# A minibinder against a ChsH2 OB-fold domain

The surface covered by this binder is built largely from β-strands, where hydrophobic side chains lie among serines, threonines and arginines. It belongs to a ChsH2 C-terminal OB-fold domain-containing protein from Pseudomonadota. All structures and binding changes here are computed, and none has been confirmed by measurement.

Target sequence: MTETPETSGGPEATFQAYLAEGRFMLQRSRSSGTFVFYPRRLAPGSGADDLEWVEASGRGTVYSTTVVRQRPDKGGDYNVALIDLEEGPRMMSRVTGLAPDQVRIGMAVEAEIGAIDGKTAILFRPA

Starting binder: QDEDFSEEDFKRFAKRFQKSNPKYFKNIKSAEELSRKVKKLLKRIIKKGGIGFEPIPESELED

Co-folded model of the target and the binder:
Amino acid sequence: MTETPETSGGPEATFQAYLAEGRFMLQRSRSSGTFVFYPRRLAPGSGADDLEWVEASGRGTVYSTTVVRQRPDKGGDYNVALIDLEEGPRMMSRVTGLAPDQVRIGMAVEAEIGAIDGKTAILFRPA
Amino acid sequence: QDEDFSEEDFKRFAKRFQKSNPKYFKNIKSAEELSRKVKKLLKRIIKKGGIGFEPIPESELED
């Protein structure tokens, strides 16, 4: 059952509420079948109010990657990447589970729910 | 500086970022201008705790 969690906010808050339940959800336009990310109210292009929440497969491919250099006492270097989701949308996230400079364009990854600075987030690890 | 990017790797990242969001990066005159704009946007996304990429209101892209 993909019932929307109770929230006092908009689509971004709903996405975060799903993450808190351990679920990575994408939106899909009912009329076009097109998946959407980042969370929004209206379908891109058409402007239709027909987005529904659908559980993501979690599979993706690294489209682009960079290293953010950070002092060790602040957590050290980390990866930032653009991920092509299997469902179509491209999203920004971080690839973990290997050295941040070992992430390569074309690498297969899978989603995991983790945290960035204490906030729940979708991260990716090598598949 | 505590947060910095590998200059060459970041230029490639920025070009691919631009290709993913062409309407937000119109009239860019140089690779250096592109890199500066992408760095600014990326830092704002990271600071908001965002893992998102799409779409940021135009008011948040202008500084």

Initially, the binder's first helix lies along target residues Y63 to T66, its second meets target M92, and loops contact either side. Each variant is compared with the template, the best design so far. Mutations always refer to the binder.

## 1. D2Q and F13T

Should D2Q and F13T be made, predicted recognition of the target stays about the same, and the template stands. Q2 loses the salt bridge to target R71, while T13 gives up broad packing around target S64 to T66 for a hydrogen bond to S64 and contact with I105. The binder shifts and its F17 takes over that stretch, perhaps compensating.

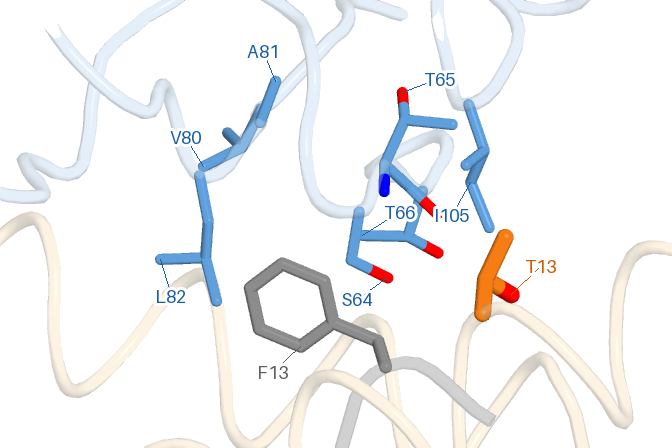
F13T beside target S64 to T66, V80 to L82 and I105, with the old side chain gray, the new orange and target residues blue. The close-ups each come from a single predicted structure, whose polar contacts are dashed; the text goes by what most predictions agree on, which may be fewer bonds.

## 2. S20F

Per the model, S20F probably lowers affinity. The first-helix serine hydrogen-bonds to target R90, whereas phenylalanine only packs against it, and binder R16 loses target I105. The ring may be too bulky here.

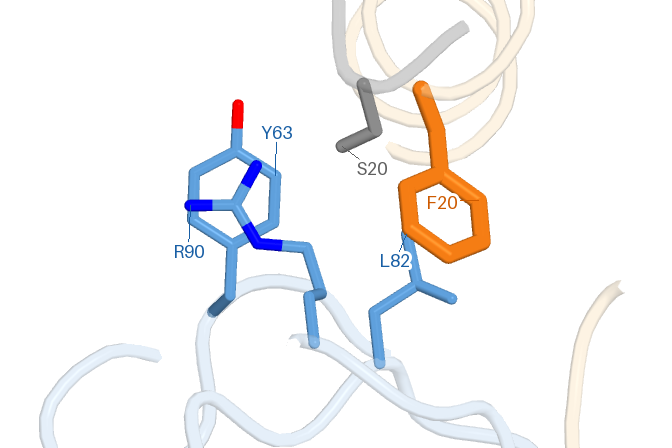
S20F with target Y63, L82 and R90.

## 3. S6D and E54G

Given S6D and E54G, the variant is expected to surpass the template in binding, and replaces it. Where serine grazed target R69, D6 forms a salt bridge. In the opposite loop, G54 exchanges packing on target Y38 for a backbone hydrogen bond with R90. Binder D9 also gains a hydrogen bond to target T66. Either mutation could be responsible.

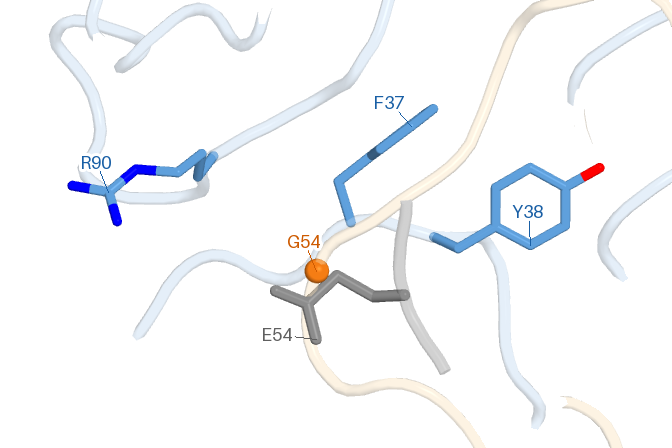
E54G with target F37, Y38 and R90.

## 4. D2H and D6Q

Together, D2H and D6Q likely disfavor complex formation. Both new residues pack on target R69, but the D6 salt bridge disappears, as does binder D9's bond to target T66. Since D2 was by now only brushing the target, the lost charge pair is the more plausible cause.

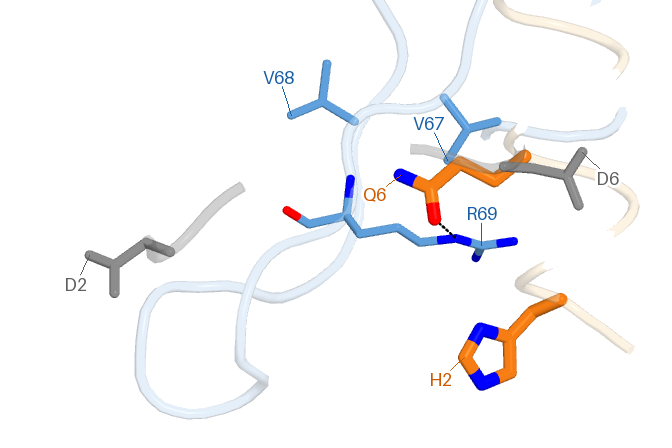
D2H and D6Q near target V67 to R69, with the old binder overlaid on the new pose.

## 5. F10N

With F10N, predicted affinity worsens. The first-helix phenylalanine packs on target T66, which the smaller, polar asparagine scarcely reaches. Binder F5 and D9 pick up packing there, apparently without replacing the ring.

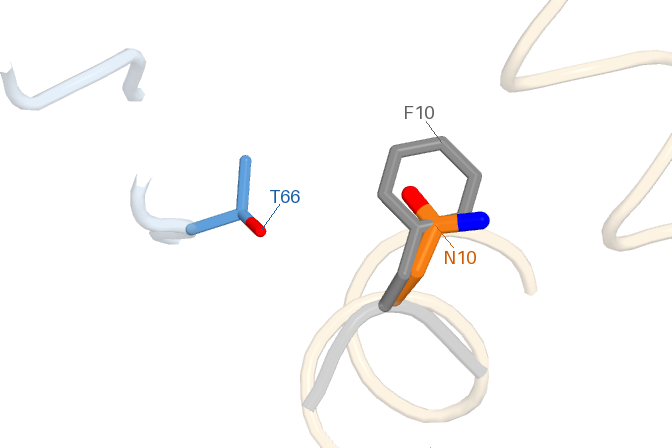
F10N beside target T66.

## 6. F53Q and L61F

Should F53Q and L61F be made, predicted recognition improves, and this variant becomes the template. Loop residue F53 lay against target L82 and R90 to M92, with a backbone bond to Y38. Q53 instead hydrogen-bonds to target Q16 and the T120 backbone, and packs on K119. Nearby, binder G52 gains backbone pairing with target I122, I51 reaches M92, and P55 meets Y38. Third-helix position 61 makes no steady contact either way, so the rearranged loop is the likelier explanation.

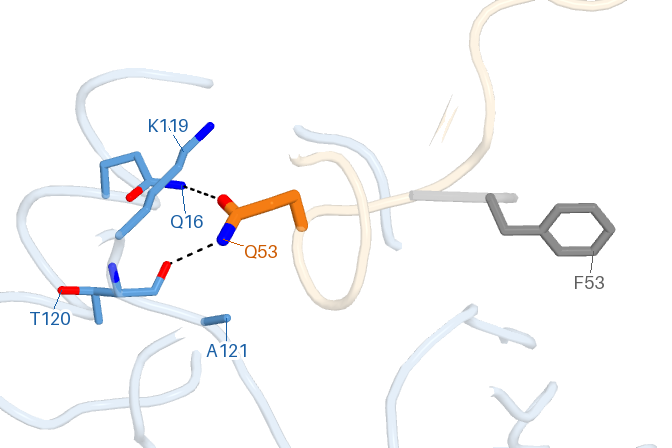
F53Q with target Q16 and K119 to A121, the old binder overlaid on the new pose.

## 7. R16V

Per the model, R16V probably lowers affinity sharply. Valine keeps this first-helix position packed on target Y63 and S64, but loses arginine's hydrogen bonds with Y63 and its reach to I105. Binder D9 also releases target T66 and V67. A long, polar side chain seems important here.

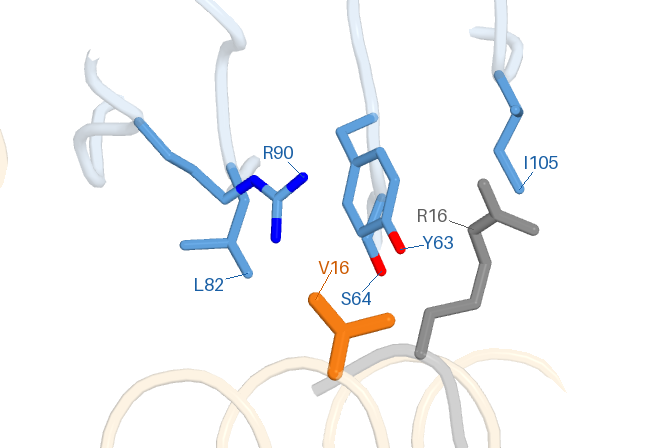
R16V with target Y63, S64, L82, R90 and I105.

## 8. F5L

Given F5L, the variant is expected to fall far short of the template in binding. Leucine does not maintain phenylalanine's packing on target V68. Binder E3, D4 and D9 lose contacts along target V67 to R69 too, suggesting that the ring anchors the N-terminal loop.

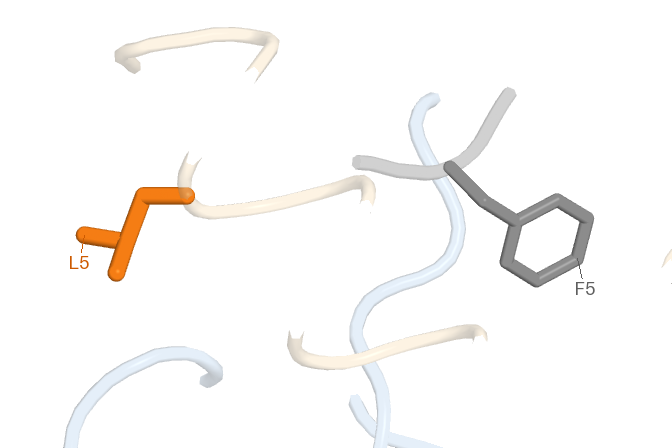
F5L, with the old binder overlaid on the new pose and no target residue near enough to draw.

## 9. F13Y

F13Y likely disfavors complex formation. Both rings pack on target S64 to T66 and L82, although binder Q53 loses target K119. The contacts offer little explanation, but the added hydroxyl may be costly to bury.

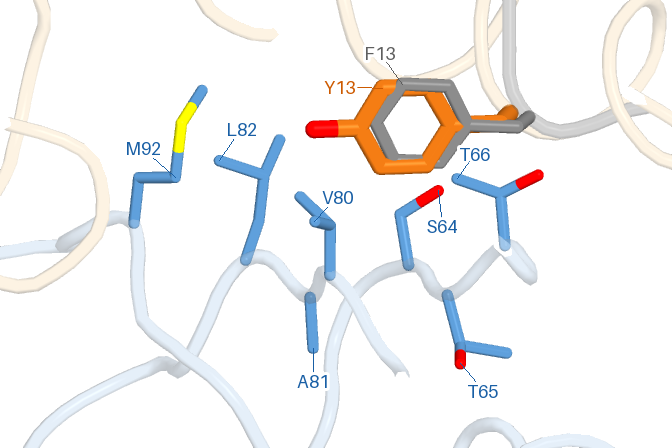
F13Y with target S64 to T66, V80 to L82 and M92.

## 10. D4E and F5H

With D4E and F5H, predicted affinity worsens. Position 4 loses its backbone bond with target R69, position 5 leaves V68, and binder E3 and D9 lose contacts too. This resembles F5L, though the histidine's share cannot be isolated.

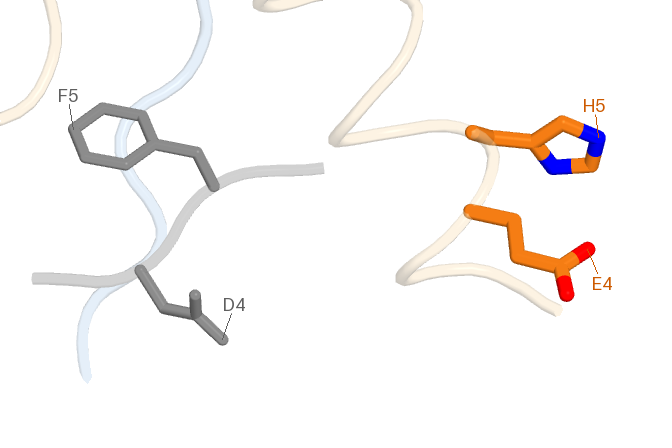
D4E and F5H, with the old binder overlaid on the new pose and no target residue near enough to draw.

## 11. F5W and D9Q

Should F5W and D9Q be made, predicted recognition deteriorates greatly. Tryptophan still packs on target V68, but Q9, in the first helix, loses aspartate's hydrogen bonds to target T66 and the V67 backbone. The short carboxylate probably fits better, although tryptophan's bulk may also contribute.

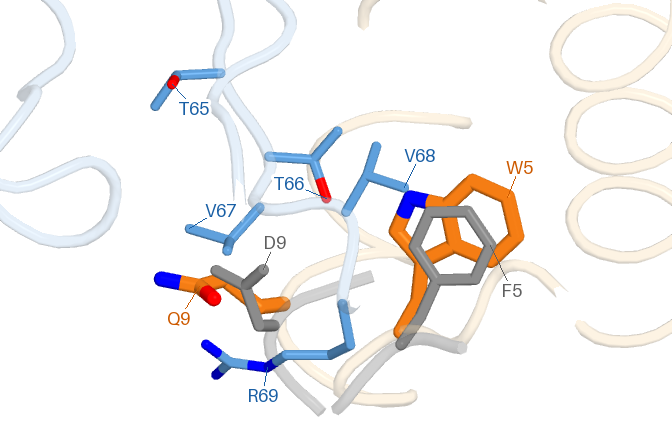
F5W and D9Q along target T65 to R69.

## 12. L42R and Q53G

Per the model, L42R with Q53G probably lowers affinity severely. In the second helix, charged R42 abandons leucine's hydrophobic contact with target M92. G53 loses glutamine's contacts with target Q16, K119 and T120, and neighboring binder I51 leaves target M92 and S93. Either change could account for the decline.

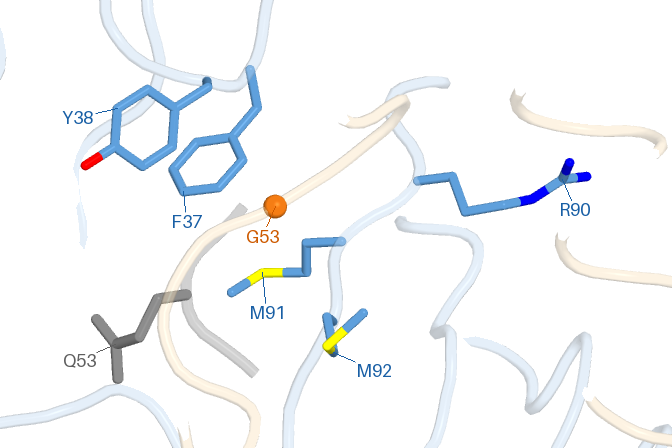
Q53G near target F37, Y38 and R90 to M92, with the old binder overlaid on the new pose.

## 13. S20H

Given S20H, the variant is expected to fall short of the template in binding. Histidine, like serine, hydrogen-bonds to and packs on target R90, so the contacts do not explain the loss. Taken with S20F, it suggests that small size matters.

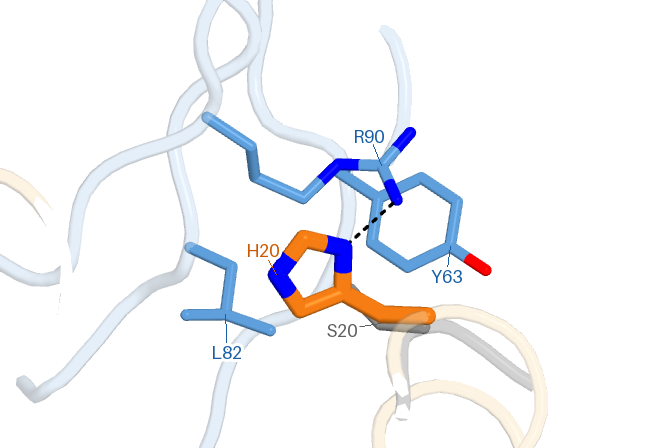
S20H with target Y63, L82 and R90.

## 14. F10D and F13L

F10D with F13L likely disfavors complex formation strongly. Both rings that rested on target T66 are removed, one for a charged group. The model cannot place this binder reliably, so its new contacts are unknown.

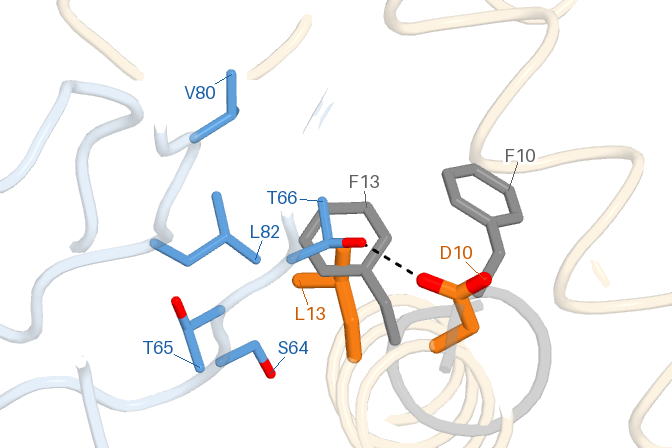
F10D and F13L with target S64 to T66, V80 and L82.

## 15. R16N and G52L

With R16N and G52L, predicted affinity worsens greatly. N16 hydrogen-bonds to target S64 but, like valine, loses the Y63 bonds and I105 contact. L52 loses backbone pairing with target M92 and I122, perhaps because that loop shape needs glycine's flexibility. The effects cannot be separated.

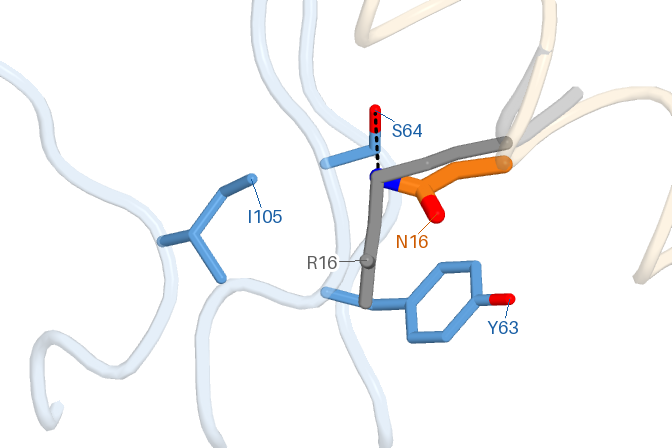
R16N with target Y63, S64 and I105.

## 16. G50K

Should G50K be made, predicted recognition improves, and the mutation is kept. The loop glycine made no steady contact, whereas lysine forms a salt bridge with E12 on a target helix. This new charge pair plausibly explains the gain.

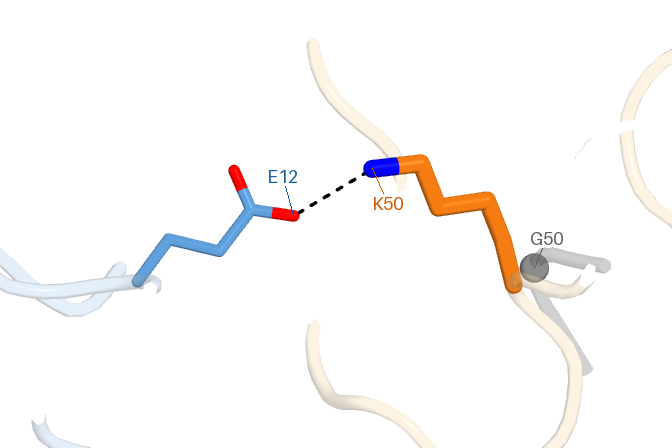
G50K beside target E12.

## What the predictions favor

The best design carries S6D, G50K, F53Q, E54G and L61F. It is predicted to bind far better than the starting binder, with a confidently modelled interface.

Final binder: QDEDFDEEDFKRFAKRFQKSNPKYFKNIKSAEELSRKVKKLLKRIIKKGKIGQGPIPESEFED

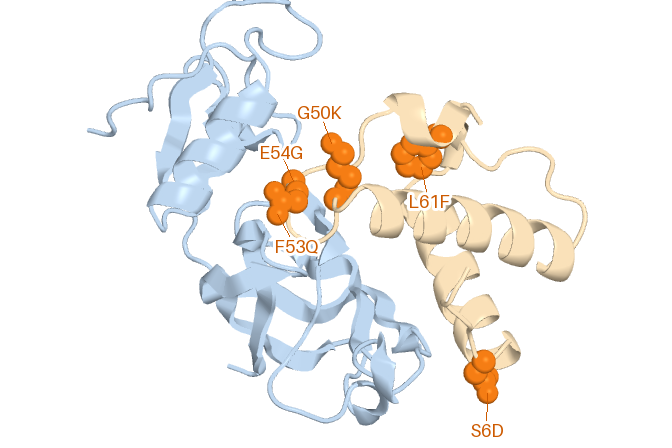
The final complex, with the target pale blue, the binder pale orange and side chains changed from the start as orange spheres.

Along target Y63 to R69, the predictions favor phenylalanines at binder positions 5, 10 and 13, short acidic D9 bonding to target T66 and V67, and long R16 engaging target Y63 and I105. Position 20 suits a small polar residue beside target R90. Hydrophobic binder residues F17, L42, I45 and I51 cover target M92.

In the loop after the second helix, they favor lysine at 50 opposite target E12, glycine at 52 pairing with the target backbone, and glutamine at 53 reaching target T120. D6, G54 and F61 arrived in paired changes and make no steady final contact, so their individual value is uncertain.

The changes to avoid are rings at position 20, shorter side chains at 16, leucine at 5, asparagine at 10 and tyrosine at 13. Paired mutations also caution against charge at 42 and bulk at 52.